The target is a pentapeptide repeat-containing protein, or possibly one domain of it, and the binder is a 117-residue nanobody.

Target sequence: MSYADLSNANLSNADLWNANLKNINLSYANLSHAELGGAILSHADLNNTNLSNAELSWVSCWQDVRGLTIVTVQVDTRRSNNQISYVKEFDIWTTGCFQGTLEELRTSIEKTHKHNEKIRNRYYRVIDFILNEVAE

Starting nanobody: QVQLVESGGGLVQAGDSLRLSCAASGRDFDFTPVGWFRQAPGKERERVASIRVNKNRTDYADSVKGRFTISRDNAKRTLYLQMNTLKPEDTAVYYCAAADKGGANYWGQGTQVTVSS

Modelled complex:
């Protein structure tokens, strides 16, 4: 399935659990109600893809996906997995293994860095930057 | 606030069994999917076993199929991983994972499983 051209495909309700979709062309495809949990979407093209009500649990590395409005900023914690990404079309925030809403992200930051105000403030400044970039 | 807490890890000999538990707190136990991941030193986190509750489907990594069994107990709000015939290759930190229908992912802090030859 990876590297396939599935542009304009009707994959509504498809069971794509754990699917390797690396480099796949899904532009203009219908993936409404599809199960994409754990799928690998690295370098996939999702331009104009219908993902309404799709299950996106445990998908990671959104920053490599094409065709979406994604803002990714590295938080300077001197760690390799310290990026915050926002996927505007799905209102999904990610950092490391976290994926969720903005409110859940703030809670995760408070929990994970409860004893490090400097790191927490750095995350919050990055979040504010991302919010300003997408507010246009 | 959702919390997932793993327990049951430890040091065992090859061939032994262990049962991992993951207790969920802070809200109703209505997650789907739920599952177990593991991460050995220097390796990527990998999926071990999962339940898609809304489809009544279980899935296992090939490396554990036939040896591990995932289950859940709604009354106790607990997810289990029964690990039989353990091998040194199963040595890893095991993480409980859950997702809600809004797409949020929740992870536990992990429990170490070490299998000596």
């Amino acid at each position: 399935m990876s590297y396939a051209d599935l542009s304009n495909a009707n994959l509504s309700n498809a069971d794509l659990w754990n699917a390797n979709l690396k480099n796949i062309n899904l532009s203009y495809a219908n993936l409404s109600h599809a199960e994409l949990g754990g799928a690998i979407l690295s370098h996939a093209d999702l331009n104009n893809t219908n993902l309404s009500n799709a299950e996106l649990s445990w998908v990671s590395c959104w920053q490599d996906v094409r065709g979406l409005t994604i803002v990714t900023v590295q938080v300077d914690t001197r760690r390799s997995n310290n990026q915050i990404s926002y996927v505007k079309e799905f209102d999904i925030w990610t950092t490391g293994c976290f994926q969720g809403t903005l409110e859940e992200l703030r809670t995760s930051i408070e929990k994970t860095h409860k004893h490090n105000e400097k790191i927490r403030n750095r995350y919050y400044r990055v979040i504010d930057f991302i919010l300003n970039e997408v507010a246009e | 606030q959702v919390q997932l807490v793993e327990s049951g890890g430890g040091l065992v000999q090859a061939g032994d069994s262990l049962r991992l538990s993951c207790a969920a707190s802070g809200r109703d136990f209505d997650f789907t999917p739920v599952g177990w991941f593991r991460q050995a030193p220097g390796k990527e986190r990998e999926r071990v076993a999962s339940i898609r509750v809304n489809k009544n489907r279980t899935d296992y990594a090939d490396s554990v199929k036939g040896r591990f069994t995932i289950s859940r107990d709604n009354a106790k709000r607990t997810l289990y991983l029964q690990m039989n015939t353990l091998k040194p290759e199963d040595t890893a930190v095991y993480y409980c994972a859950a997702a809600d229908k809004g797409g949020a992912n929740y992870w536990g802090q992990g429990t170490q499983v070490t299998v000596s030859s």

The site consists mostly of target loops, which present the aromatic Trp17 and Trp58, the acidic Asp15, Glu35 and Glu55, and a stretch around Gln99. Numbering runs sequentially along each chain, with no antibody scheme. Every structure and binding effect described here is calculated, and none is measured. Each trial is compared with the baseline, the best design up to that point.

## Trial 1: Lys101Arg/Gly102Arg/Ala104Ile

In the binder's CDR3, Lys101 and Gly102 have no steady contacts, and Ala104 grazes target Gln99, Gly100 and Glu104. The triple mutant is a better predicted binder and becomes the baseline. Ile104 rests against target Gly100 and Thr101, while Arg101 and Arg102 brush Glu55 and Thr101, respectively. Longer side chains may reach more surface, but the credit cannot be divided.

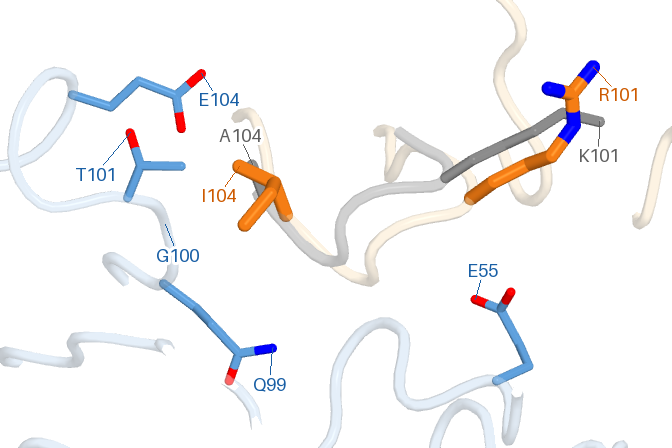
Ala104Ile and Lys101Arg near target Glu55, Gly100 and Thr101, with old side chains gray, new ones orange and target residues blue. In every panel, a dashed line is a polar contact in that particular model; some don't hold up in repeat predictions, and the text doesn't count them.

## Trial 2: Asn105Asp

Asn105 in CDR3 lies against target Trp58 and Gln99 and hydrogen-bonds to both backbones. The mutation is computed to be unfavorable. Asp105 keeps these contacts and adds target Ser57, though binder Arg45 loses touch with Cys97. A negative charge may be costly to shield from water here.

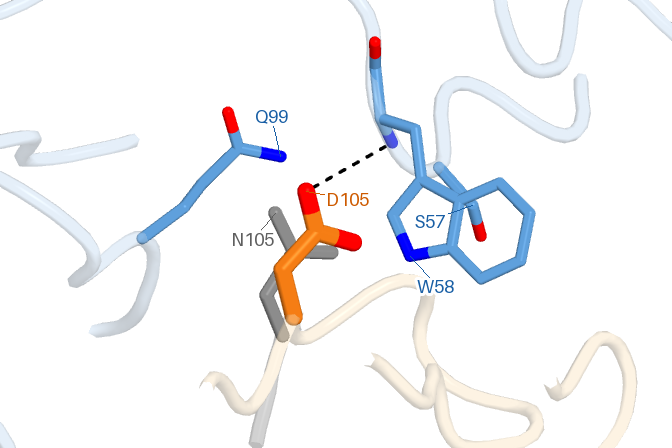
Asn105Asp with target Ser57, Trp58 and Gln99.

## Trial 3: Ser50Met

Ser50 in CDR2 sits against target Trp58. The calculation disfavors methionine. Met50 reaches both Trp17 and Trp58, but binder Pro33 loses its contacts with them and with Ser57, suggesting that the extra bulk displaces a neighbor.

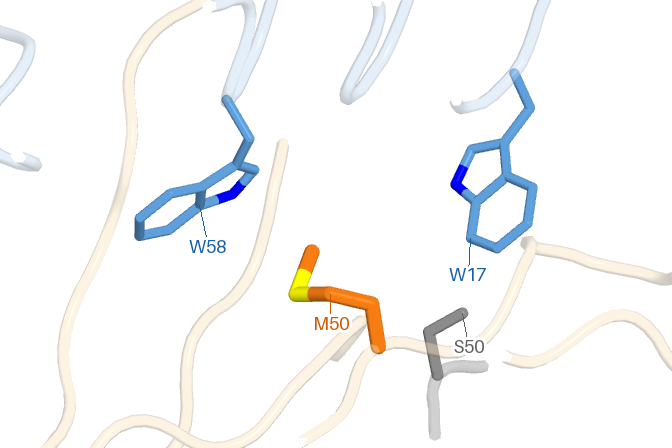
Ser50Met with target Trp17 and Trp58.

## Trial 4: Pro33Ala/Gly35Pro/Asp59Gly

In CDR1, Pro33 contacts target Trp17, Ser57 and Trp58, and Gly35 skims Trp58. Asp59 in CDR2 hydrogen-bonds to Trp17. This combination is a far poorer predicted binder, with no reliable placement on the target. Proline may distort the backbone at 35, and Gly59 lacks a hydrogen-bonding side chain, but neither effect is isolated.

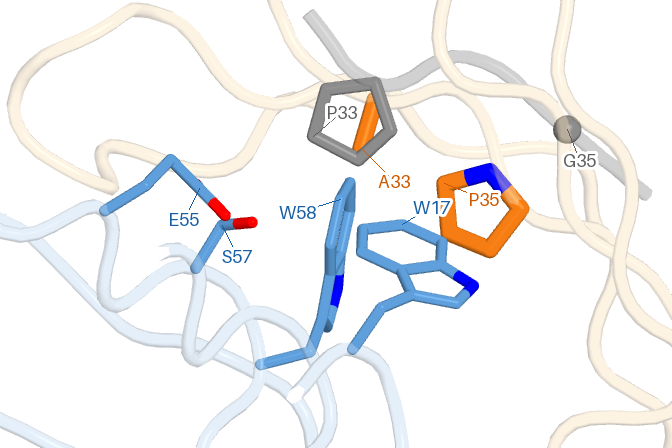
Pro33Ala and Gly35Pro with target Trp17, Ser57 and Trp58.

## Trial 5: Lys55Pro

Lys55 in CDR2 forms a salt bridge with target Glu35. Proline is computed to be strongly unfavorable, and the binding arrangement becomes uncertain. It removes the charge and restricts the backbone, either of which could be responsible.

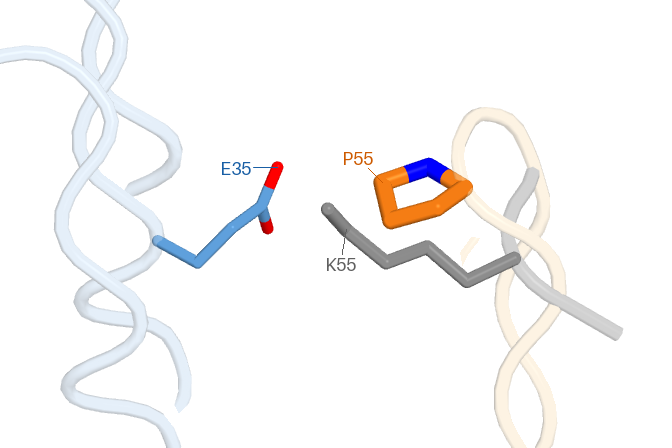
Lys55Pro with target Glu35.

## Trial 6: Gly35Ser/Ser50Lys/Gly103Asp

Binder Gly35 and Ser50 border target Trp58, and Gly103 in CDR3 makes a backbone hydrogen bond to Gln99. The calculation strongly disfavors the set and finds no convincing complex. All three mutations enlarge small residues at the interface, so crowding is plausible.

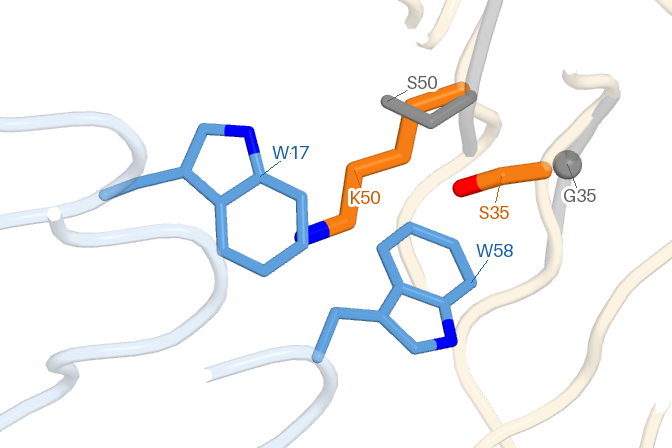
Ser50Lys and Gly35Ser, overlaid on the baseline pose, with target Trp17 and Trp58.

## Trial 7: Arg102Ser

Binder Arg102 only brushes target Thr101. The serine variant is a poorer predicted binder. Ser102 has no steady partner, and binder Arg47 loses contact with Trp58. Arginine's charge may suit the acidic surroundings, although its sparse contacts explain little.

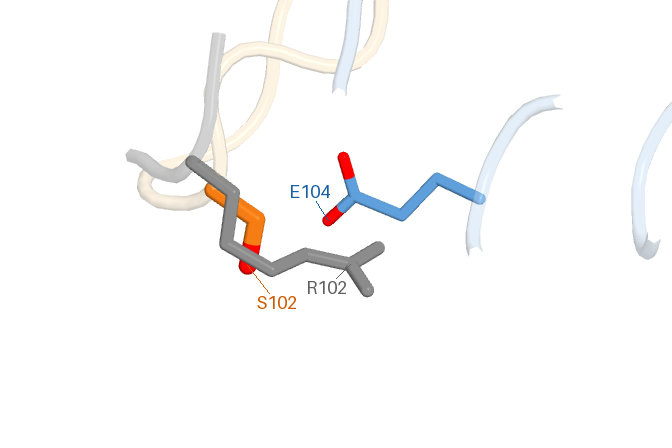
Arg102Ser near target Glu104, with the baseline overlaid on the variant's pose.

## Trial 8: Asn105His

Binder Asn105 still bridges target Trp58 and Gln99. Histidine is favored by the calculation and joins the baseline. His105 preserves the hydrogen bonds and packing. Elsewhere, binder Arg101 gains a hydrogen bond to the Asn53 backbone, while Ile104 loses Thr101. The ring may fit better against Trp58 while, unlike aspartate, remaining a hydrogen-bond donor.

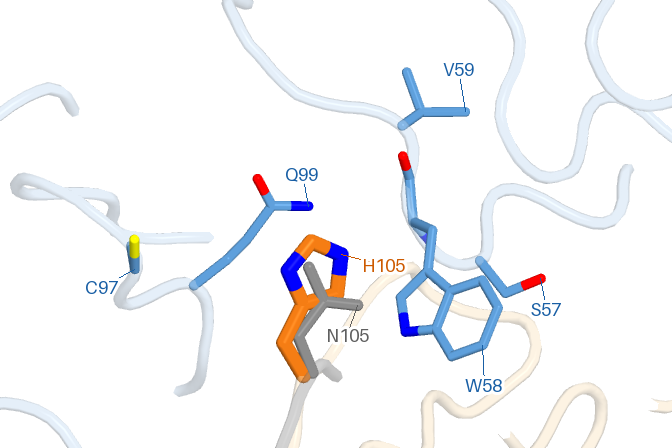
Asn105His with target Ser57, Trp58, Cys97 and Gln99.

## Trial 9: Pro33Ala

Binder Pro33 nestles against target Trp17, Ser57 and Trp58. Alanine is computed to be favorable and is carried forward. Ala33 keeps both tryptophan contacts, binder Thr32 now hydrogen-bonds to Glu55, and Ser50 trades packing against Trp58 for a hydrogen bond. Binder Lys55 loses its salt bridge. A smaller residue probably lets CDR1 settle differently, and the result points to the other mutations as the trouble in trial 4.

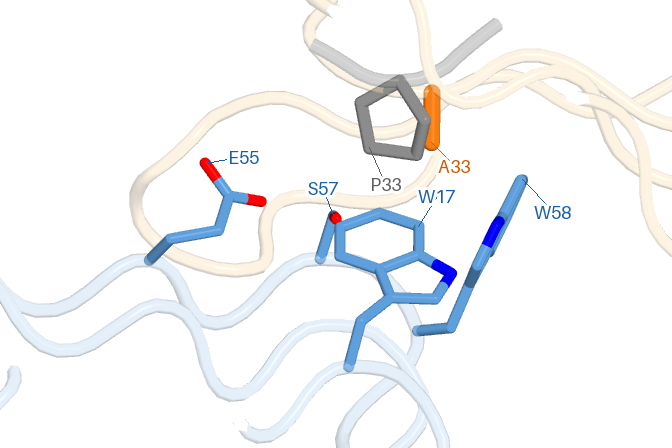
Pro33Ala with target Trp17, Glu55, Ser57 and Trp58.

## Trial 10: Ala33Pro/Gly35Tyr/Ser50Thr

Binder Ala33 touches both site tryptophans, Gly35 skims Trp58, and Ser50 hydrogen-bonds to it. The result is a much poorer predicted binder, docked in a different way. Pro33 and Thr50 have no steady contacts, while Tyr35 hydrogen-bonds to target Glu35. Tyrosine may be too large for the previous arrangement, though it is not tested alone.

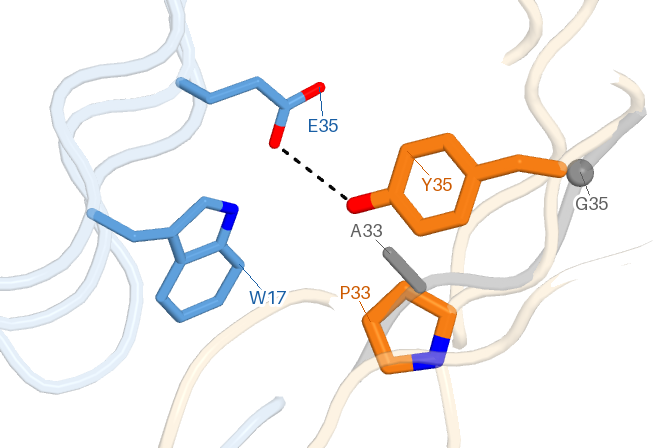
Ala33Pro and Gly35Tyr near target Trp17 and Glu35, with the baseline overlaid on the variant's pose.

## Trial 11: Arg101Val

Binder Arg101 by now forms a salt bridge with target Glu55 and hydrogen bonds to the backbones of Asn53 and Leu56. Valine is disfavored by the calculation. Val101 holds none of these contacts, presumably because it lacks the reach and charge.

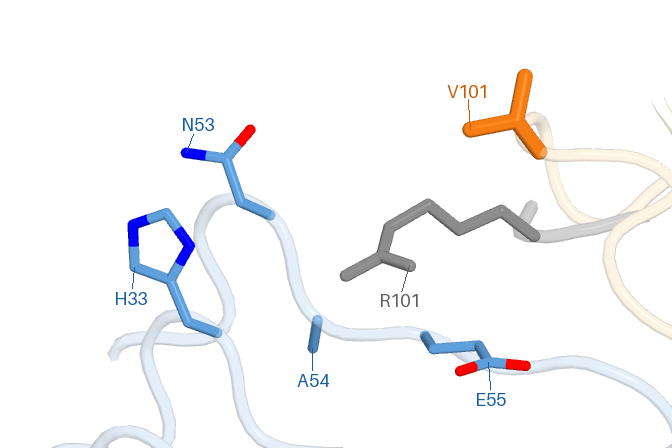
Arg101Val with target His33, Asn53, Ala54 and Glu55.

## Trial 12: Val34Tyr/Ile104Met/His105Leu

Val34 in CDR1 lightly touches target Trp58, Ile104 rests on Gly100, and His105 links Trp58 and Gln99. Together the mutations are computed to be highly unfavorable, leaving no trustworthy model of the complex. Leucine cannot make side-chain hydrogen bonds and tyrosine could disturb CDR1, but the cause is unresolved.

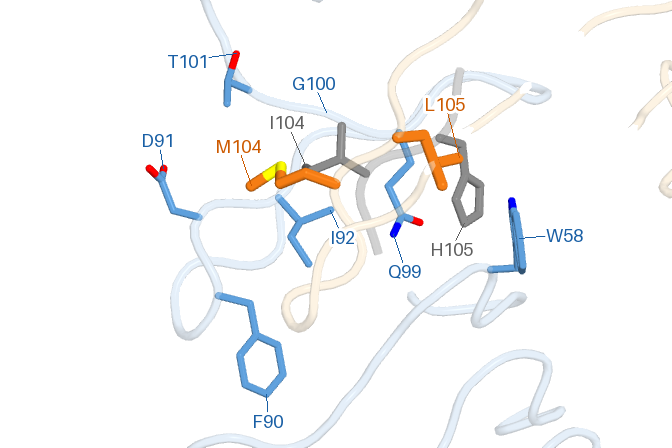
His105Leu and Ile104Met with target Trp58, Gln99 and Gly100.

## Trial 13: Ala33Val

Binder Ala33 lies against target Trp17 and Trp58. Valine makes a poorer predicted binder. Val33 touches both rings and binder Lys55 regains its salt bridge, but Ser50 loses its hydrogen bond to Trp58 and Ala97 its packing there. Like proline, valine seems too bulky for the fit that alanine allows.

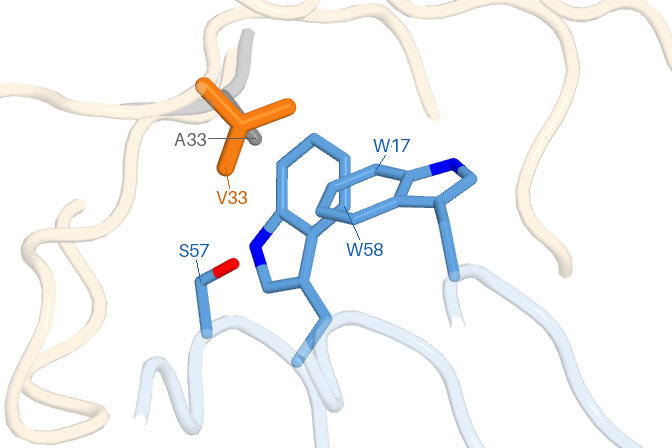
Ala33Val with target Trp17, Ser57 and Trp58.

## Trial 14: Gly35Glu

Binder Gly35 makes only glancing contact with target Trp58. Glutamate is heavily disfavored by the calculation, and no dependable pose emerges. Every variant replacing this glycine has fared far worse, and this single mutation suggests that there is little room for a side chain.

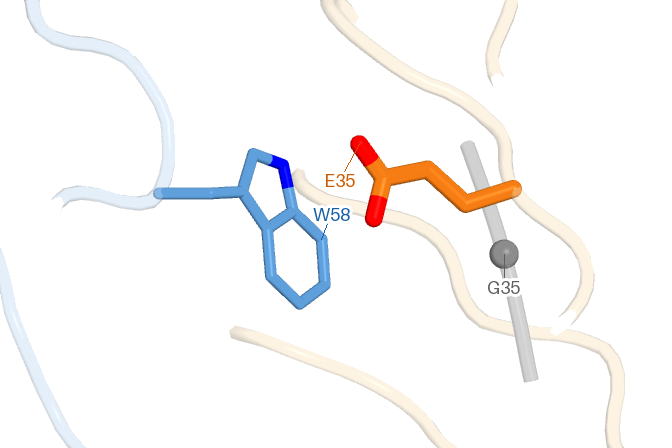
Gly35Glu with target Trp58.

## Trial 15: Asn54Asp/Ala97Val/Asp100Ser

Asn54 in CDR2 grazes target Glu35. In CDR3, Ala97 contacts Trp58, and Asp100 brushes Glu55 and Ser57. The set is computed to be roughly neutral, so the baseline stands. Asp54 has no steady partner, Val97 still meets Trp58, and Ser100 remains peripheral. Binder Lys55 recovers its salt bridge while Ser50 loses its hydrogen bond, so gains and losses may cancel.

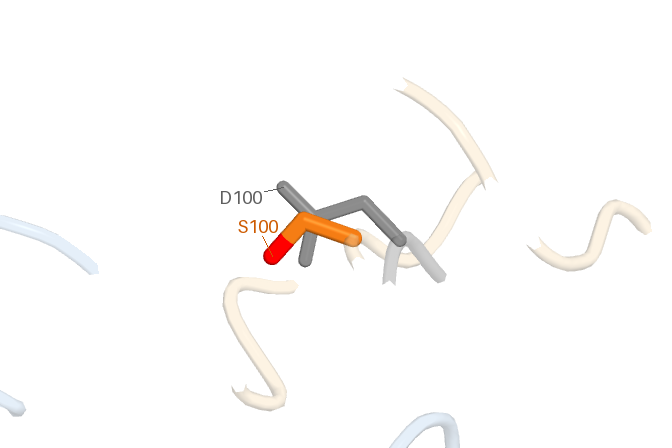
Asp100Ser, with no target residue close enough to be drawn.

## Trial 16: Asp100Thr

Binder Asp100 sits at the fringe of target Glu55 and Ser57. The calculation favors threonine, which enters the baseline. Thr100 makes similarly faint contacts, but binder Arg102 gains a hydrogen bond to the Asp91 backbone and Tyr106 settles against Glu104. Removing a negative charge near this acidic surface may help, as may a shift in the loop.

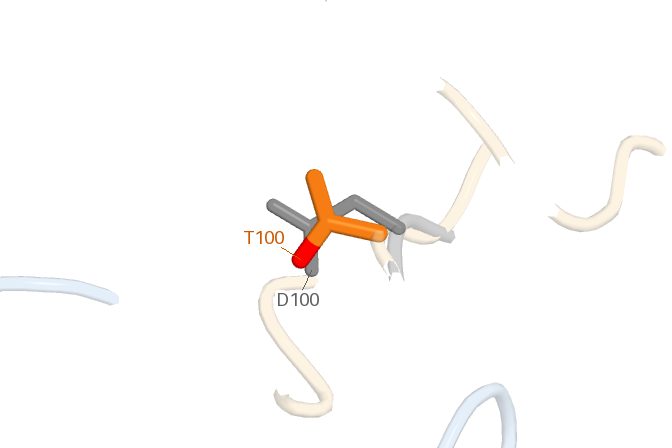
Asp100Thr, with no target residue near enough to be shown.

## What the target wants

The best design overall carries Pro33Ala/Asp100Thr/Lys101Arg/Gly102Arg/Ala104Ile/Asn105His. It is a far better predicted binder than the start, with a confidently modelled interface.

Final nanobody: QVQLVESGGGLVQAGDSLRLSCAASGRDFDFTAVGWFRQAPGKERERVASIRVNKNRTDYADSVKGRFTISRDNAKRTLYLQMNTLKPEDTAVYYCAAATRRGIHYWGQGTQVTVSS

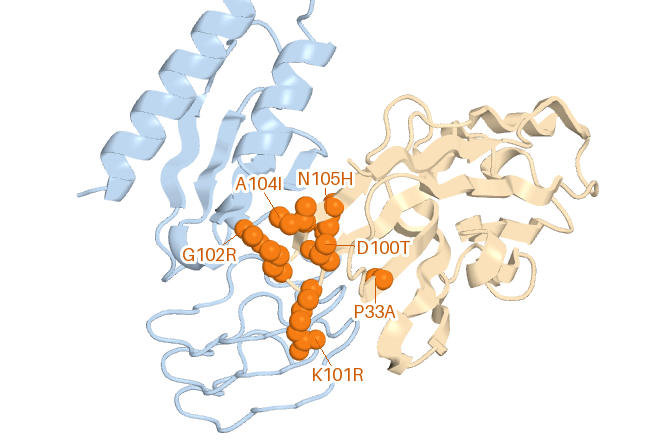
The final complex, with the target pale blue, the binder pale orange and mutated side chains as orange spheres.

Target Trp58 is the center of the modelled interface, surrounded by binder Ala33, Phe37, Arg47, Ser50, Ala97, Ala99 and His105. The predictions favor small residues at binder positions 33, 35 and 50, and histidine at 105, where it packs and hydrogen-bonds. Binder Arg52 and Asp59 engage Trp17, Ile104 covers Gly100, and the Gly103 and His105 backbones bond to Gln99.

Around this core, the predictions favor long, positive side chains. Binder Arg101 pairs with target Glu35 and Glu55, and Arg102 with Asp91, while the unmutated Arg52 pairs with Asp15 and Glu35. Neutral threonine is preferred to aspartate at binder position 100. The calculations argue against replacing binder Gly35, adding bulk at 33 or 50, shortening the arginines at 101 and 102, and placing proline at 55 or aspartate at 105.